Q: How can an antibody grip a largely helical surface where acidic side chains lie beside hydrophobic ones? The target is a Staphylococcus glycosyltransferase family 2 protein, possibly just one domain.

Target: MEKLLSIVVPVYNNAYFLETCIESINKLNINKDKIEAIFVDDRSSDNSLEIVESFATKYDFIKVIQLAENTGSPS

Starting antibody Fv: VH: QVQLVQSGAEVKKPGSSVKVSCKASGYTISKYFVHWVRQAPGQGLEWIGYIYLKRDRIEYNQKFKDKATITADESTNTAYMELSSLRSEDTAVYYCARRTIFDAYWGQGTLVTVSS VL: DIQMTQSPSTLSASVGDRVTITCSASSSVFLLHWYQQKPGKAPKLLIYTVSNLASGVPARFSGSGSGTEFTLTISSLQPDDFATYYCHQYQSLPETFGQGTKVEVK

Here is the predicted structure of the unmutated complex.
Amino acid sequence: MEKLLSIVVPVYNNAYFLETCIESINKLNINKDKIEAIFVDDRSSDNSLEIVESFATKYDFIKVIQLAENTGSPS
Amino acid sequence: QVQLVQSGAEVKKPGSSVKVSCKASGYTISKYFVHWVRQAPGQGLEWIGYIYLKRDRIEYNQKFKDKATITADESTNTAYMELSSLRSEDTAVYYCARRTIFDAYWGQGTLVTVSS
Amino acid sequence: DIQMTQSPSTLSASVGDRVTITCSASSSVFLLHWYQQKPGKAPKLLIYTVSNLASGVPARFSGSGSGTEFTLTISSLQPDDFATYYCHQYQSLPETFGQGTKVEVK
């Protein structure tokens, strides 16, 4: 599907931010089929991963990727 | 129908180990977090940890890090928790739960009794 | 670790009463669930994320609060509501539960 907007969000021990961030994206006046939000998890030690994965079950525009190995680079 | 069915009650001696199973049906176990929670007789709930196979992630409450080992087998759609070096204070009902921040499905619980 | 403290530990009430249970967190949380548990059964999710009613939960249940102070309210207690209630924070690892509040027949 062609996307008009791709948002990349770093995820590292920022659980308190994620709900607000995701709901703000959901409230944008844009067709959600044309948007994607890509959450990049750098092996968080708080509950950030469960939060973002839970929202991925609720909103199709959310995608989660996890860094394969911790090399000290939170890309 | 999402359902989690746990293995039966166990009576164990101090120093032994036990492995509790949690078989999922109605969904693929790797797609959701599976949490483990315990409840000692007459007591409240304690979070043990979770496994999330989709991202190859396992997290433990530090209180249980040397006590519990959480695993899962996607081919049998079953999560496991092994408790080692059992003591009388490990006597509790142990629950598995499939969870998101919006909903939860619980197993029926497994009573583990540790007595001499 | 975020410590969750419920009040009261036990509450005696009659059918029709308005019941209020409080939960205090040792530091600020925004991701808080309420569970109901009856003897011999697994916990049941009532309220997710402070104030959202879980599927199939009667409208007499409500949740409110922010920061460190949270409330579960049963507007008119029914016979089915005699149970133990737990608050649960899932924002920070380890996840923690309140010690529980038992609602029993007066």

A: It must offer partners to the carboxylates while covering the greasy patches. All structures here are computed, as is every verdict on whether binding rises, falls or holds. Numbering is sequential along each chain. Antibody residues carry HC (heavy chain) or LC (light chain), and the rest are the target's. The parent is the best design so far.

Q: Does HC I101R + LC F30L + LC Y90W give the target a stronger partner than the starting parent?

A: No, a predicted equivalent. HC Arg101 trades contact with Ile51 for salt bridges to Glu19 and Glu23. LC Leu30 shifts from Ala15 toward Glu19, and LC Trp90 adds contact with Glu50 and Ile51. HC Thr100 leaves Ser54, so gains and losses may cancel.

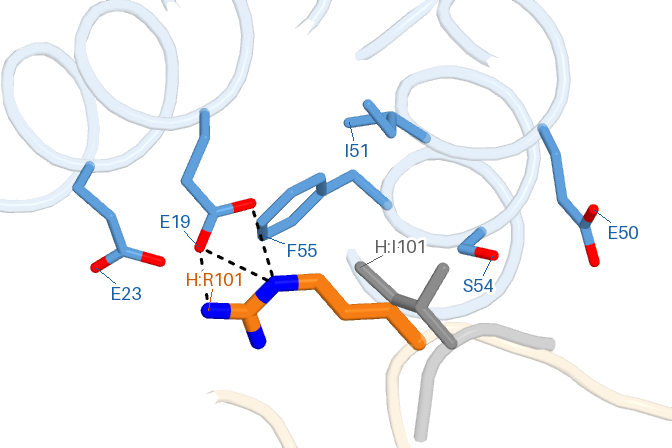
HC I101R near Glu19, Glu23 and Phe55, with the old side chain gray, the new one orange and target residues blue. The close-ups each come from a single predicted structure, whose polar contacts are dashed; the discussion ignores those that don't recur across predictions.

Q: Is the LC L31W variant a stronger or weaker binder?

A: Stronger, by prediction, and it becomes the parent. In CDR-L1, leucine reached only Ile51. Tryptophan also covers Ala15, Glu19 and Phe55 and hydrogen-bonds to the Ala15 backbone, though LC Phe30 loses that alanine. A broad ring with an NH donor seems to suit this partly hydrophobic patch.

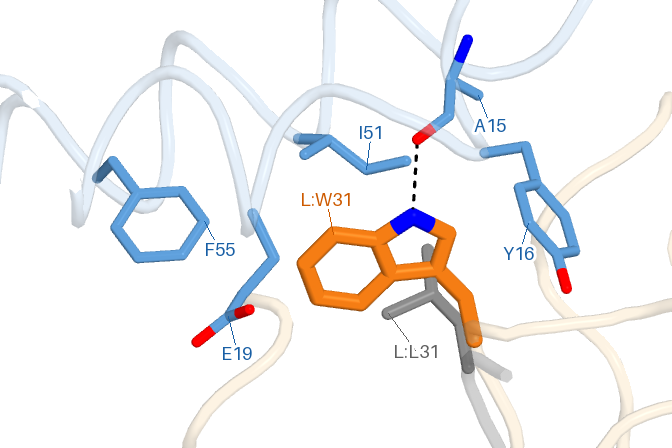
LC L31W among Ala15, Glu19, Ile51 and Phe55.

Q: Is HC Y50F + HC R99L affinity-enhancing, affinity-reducing or neutral?

A: Affinity-reducing in the model. HC position 50 only grazes the target either way, but leucine in CDR-H3 cannot replace the salt bridge from HC Arg99 to Glu50. HC Arg57 also loses its bridge to Asp41. Lost charge pairing is the likely cost.

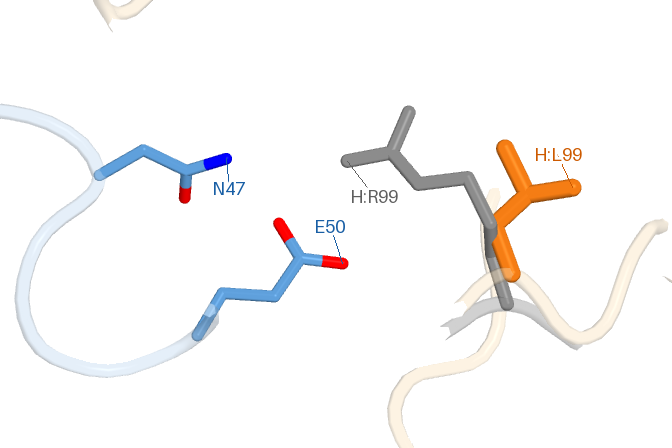
HC R99L beside Asn47 and Glu50.

Q: Would HC K54H bind better or worse than the parent?

A: Neither; it is expected to bind about the same. The CDR-H2 lysine formed a salt bridge with Glu53, which histidine merely brushes. That bridge appears dispensable, perhaps because HC Tyr52 and HC Arg55 also engage Glu53.

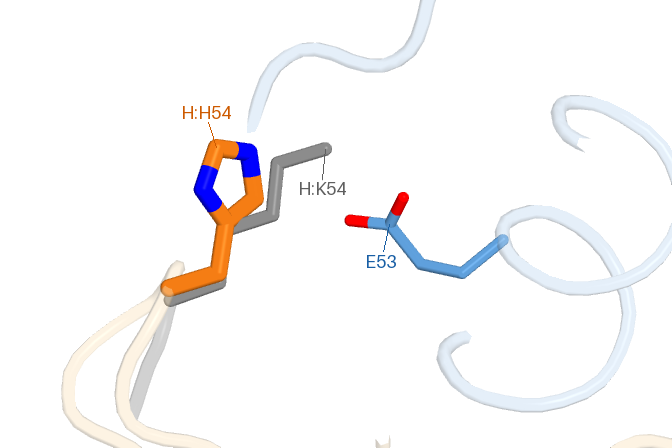
HC K54H beside Glu53.

Q: HC H35Y + HC R55L + LC V29F would impair recognition. True?

A: True, predicted recognition suffers. HC Tyr35 keeps the hydrogen bond to Glu50, while LC Phe29 gives up a faint contact with Tyr16. HC Leu55 still rests against Leu49 and Gln66 but lacks arginine's bridge to Glu53 and its bond to the Val64 backbone, a plausible cause.

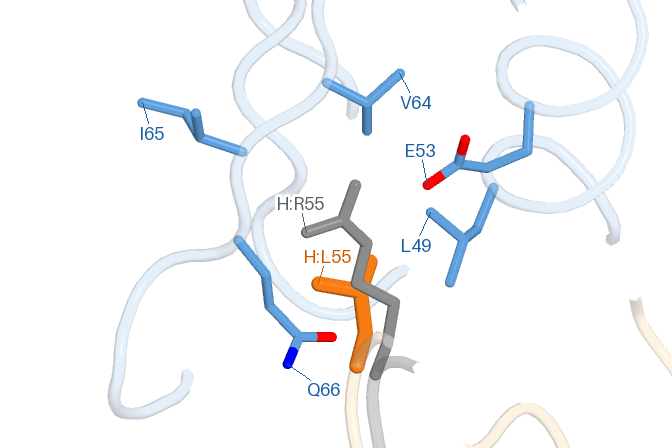
HC R55L near Leu49, Glu53, Val64 and Gln66.

Q: Does HC F33Y + HC R55W + LC F30N improve affinity?

A: No, computed affinity is about equal. HC Trp55 lies against Leu49, Ile65 and Gln66 and hydrogen-bonds to Glu53. HC Tyr33 loses Leu49 but bonds to the Glu50 backbone, while LC Asn30 loses Glu19 but bonds to the Tyr16 backbone. The new bonds may offset the losses.

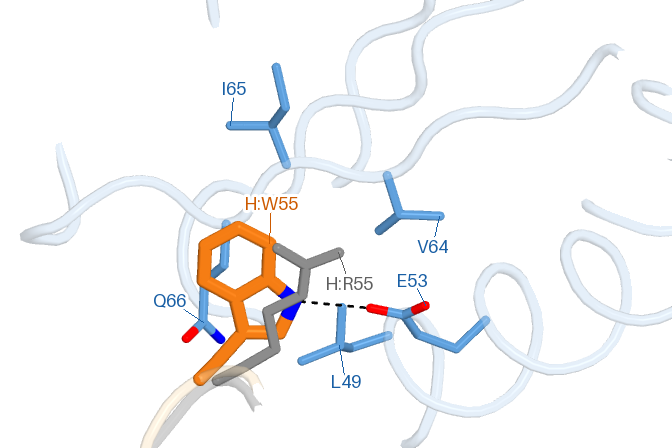
HC R55W near Leu49, Glu53, Ile65 and Gln66.

Q: Does HC T100E + LC Q91S make a stronger partner?

A: No, a weaker one is predicted. HC Glu100 loosens threonine's contact with Ser54 and brings negative charge to an acidic helix. LC Ser91 retains the backbone bond to Asn47 but loses glutamine's contact with Tyr16. HC Arg57 also releases Gln66. Either swap could be responsible.

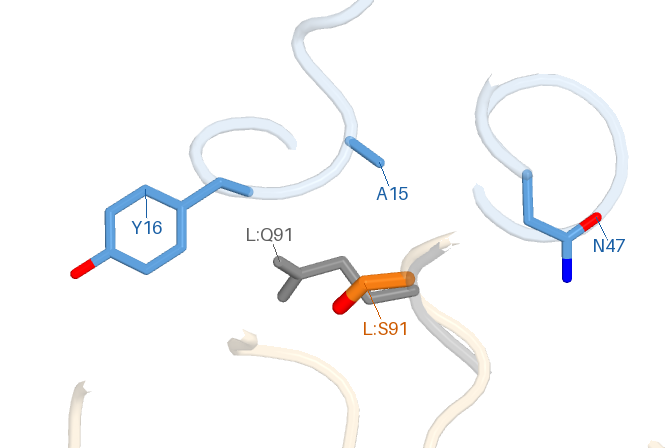
LC Q91S near Tyr16 and Asn47.

Q: Is HC R55H alone stronger or weaker?

A: Neither, it is modelled on par with the parent. Histidine loses Val64 but stays against Leu49 and Gln66, replacing the Glu53 salt bridge with a hydrogen bond. As with tryptophan, a polar link to Glu53 may be enough.

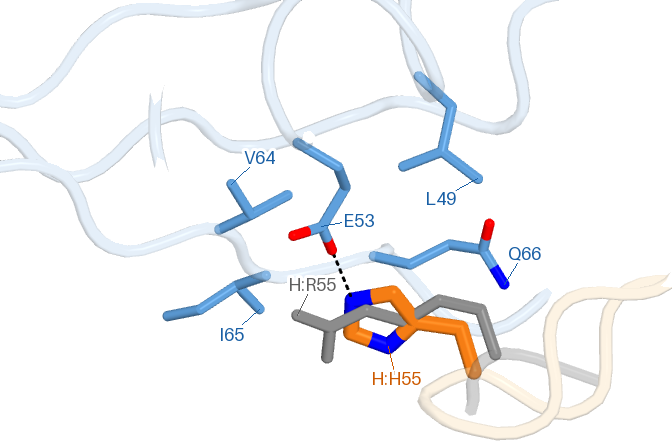
HC R55H near Leu49, Glu53 and Gln66.

Q: How would you classify HC I101V + LC F30Y?

A: As affinity-enhancing in the prediction, so both swaps enter the parent. HC Val101 gives up Phe55 but keeps Ile51 and the backbone bond to Ser54. LC Tyr30 preserves the ring's contacts with Tyr16 and Glu19 and adds a hydrogen bond to Glu19. The hydroxyl is a tempting explanation, but neither swap is tested alone.

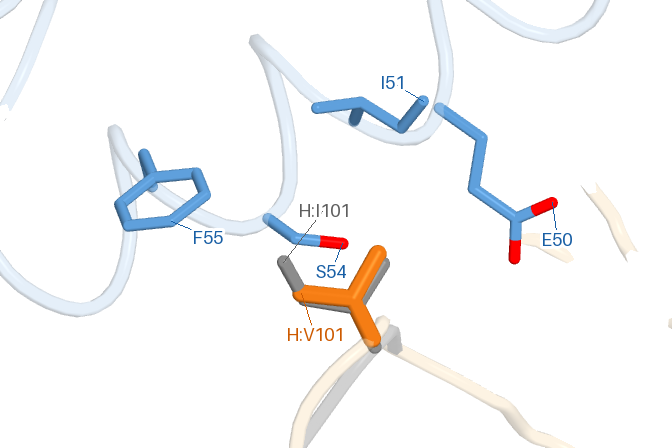
HC I101V near Ile51, Ser54 and Phe55.

Q: Would HC R57T + HC F102H + LC Y90K bind better or worse?

A: Worse, according to the model. Short HC Thr57 loses arginine's salt bridge to Asp41 and its bonds to Gln66 and the Ser44 backbone. HC His102 keeps phenylalanine's neighbours. LC Lys90 pairs with Glu50, but HC Arg99 stops doing so, which suggests an exchange of partners rather than a gain.

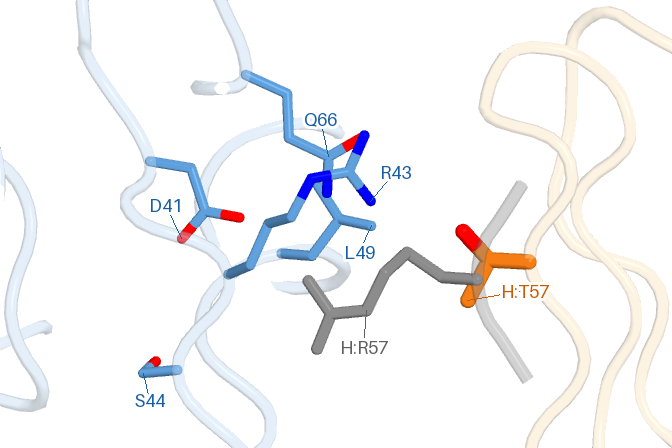
HC R57T near Asp41, Ser44, Leu49 and Gln66.

Q: HC F102G + LC Y30D + LC T49Y would impair recognition. True?

A: True, as computed. Glycine removes the HC ring that covered Ser54, Phe55 and Lys58. LC Asp30 loses the bond to Glu19 and may repel that carboxylate. LC Tyr49 makes firmer contact with Glu19 than threonine did, apparently without making up the difference.

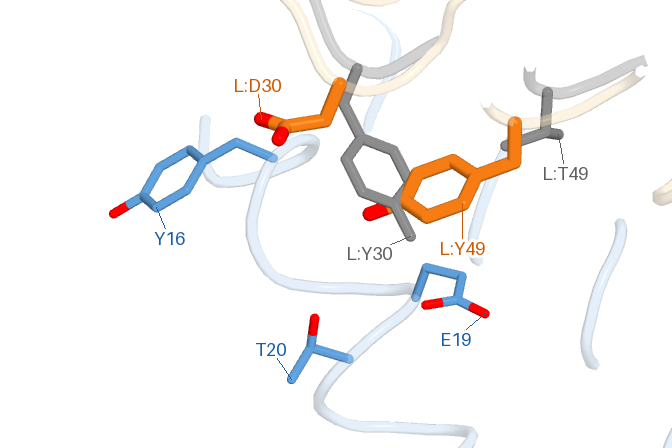
LC Y30D and LC T49Y near Tyr16, Glu19 and Thr20.

Q: Does LC S92K give better affinity?

A: No, about equal predicted affinity. Serine and lysine both just skim Asp46 from CDR-L3, and the added charge forms no salt bridge.

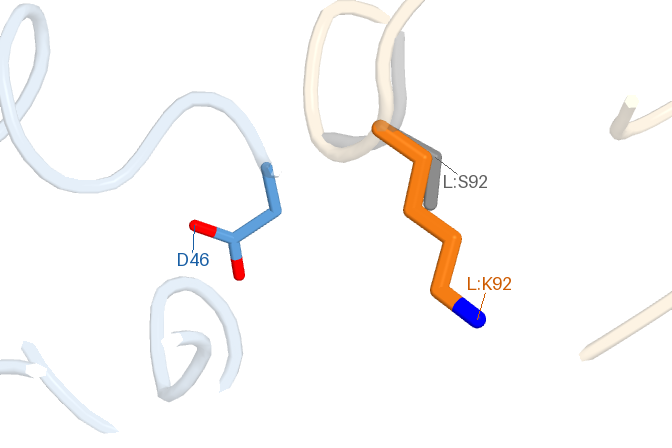
LC S92K beside Asp46.

Q: Does LC V50A + LC L93I make a stronger partner?

A: No, an equivalent one in the model. LC position 50 has no lasting target contact with either side chain. LC Ile93 keeps Asp46 and loses Asn47, seemingly at little cost.

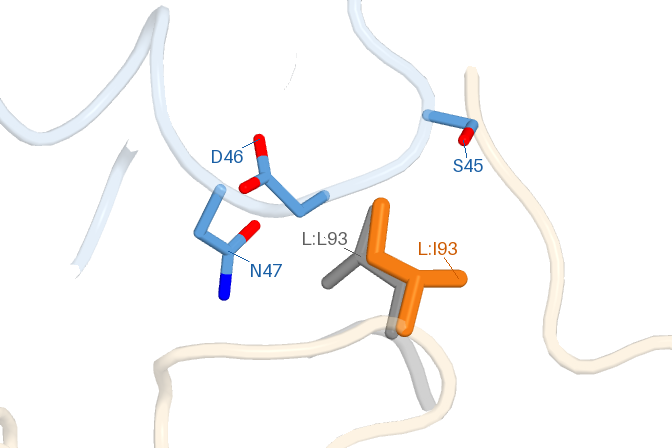
LC L93I near Asp46 and Asn47.

Q: Is LC Y90L + LC S92Q + LC L93I stronger or weaker?

A: Predicted stronger, and all three carry forward. LC Leu90 keeps the backbone bond to Asn47, LC Gln92 still only skims Asp46, and LC Ile93 again loses Asn47. These contacts do not explain the gain.

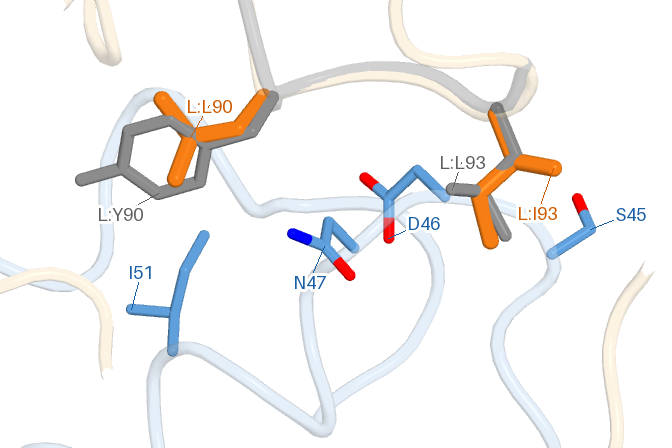
LC L93I and LC Y90L near Asp46, Asn47 and Ile51.

Q: How would you classify HC R57W + HC T100S?

A: Strongly affinity-reducing, by prediction. HC Trp57 reaches Leu49, Glu53 and Gln66 but abandons Asp41 and Ser44, while HC Phe33 and HC Arg55 lose Leu49. HC Ser100 retains only a light touch on Ser54. The bulky ring may disturb its neighbours, though the serine could share the blame.

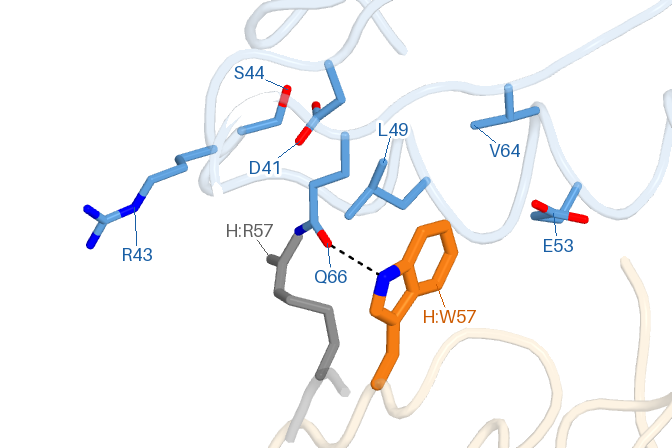
HC R57W near Asp41, Ser44, Leu49, Glu53 and Gln66.

Q: Would HC H35K + HC R55S + LC I93R bind better or worse?

A: It is expected to bind worse. HC Lys35 turns a hydrogen bond with Glu50 into a salt bridge, and LC Arg93 bonds to Asn47 and the Ser45 and Asp46 backbone. But HC Ser55 holds only Gln66, losing Leu49, Glu53 and Val64, which probably outweighs those additions.

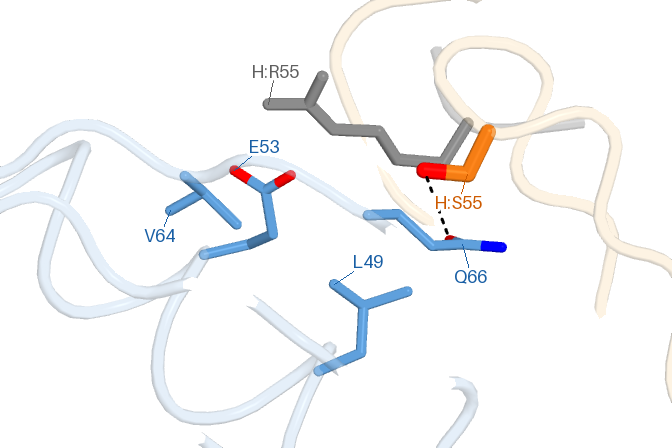
HC R55S near Leu49, Glu53, Val64 and Gln66.

Q: Which design is best overall?

A: The one carrying HC I101V + LC F30Y + LC L31W + LC Y90L + LC S92Q + LC L93I. It is predicted to bind far better than the start, with moderate confidence in the modelled interface.

Final sequence: VH: QVQLVQSGAEVKKPGSSVKVSCKASGYTISKYFVHWVRQAPGQGLEWIGYIYLKRDRIEYNQKFKDKATITADESTNTAYMELSSLRSEDTAVYYCARRTVFDAYWGQGTLVTVSS VL: DIQMTQSPSTLSASVGDRVTITCSASSSVYWLHWYQQKPGKAPKLLIYTVSNLASGVPARFSGSGSGTEFTLTISSLQPDDFATYYCHQLQQIPETFGQGTKVEVK

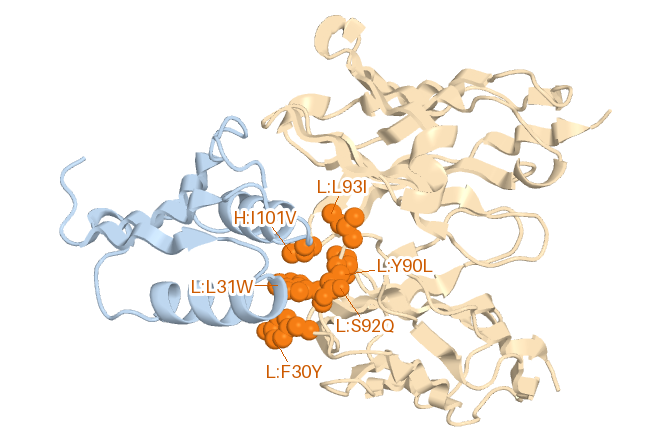
The final complex, with the target pale blue, the binder pale orange and side chains that differ from the start as orange spheres.

Q: What does this target want from a binder?

A: The predictions favor aromatics that can donate hydrogen bonds in CDR-L1: LC Trp31 over Ala15, Ile51 and Phe55, the only gain isolated to one swap, and probably LC Tyr30 against Glu19. Nonpolar HC Val101 and HC Phe102 cover the helix around Ser54, while the CDR-L3 backbone holds Asn47.

They also favor keeping HC Arg57 for Asp41 and HC Arg99 for Glu50, with a side chain at HC position 55 that both covers Leu49 and bonds to Glu53. Positive charge at HC position 54 or LC position 92 appears optional. The changes to avoid, all inferred from combined swaps, are removing those two arginines, stripping the ring from HC position 102, and adding carboxylates near the acidic helices.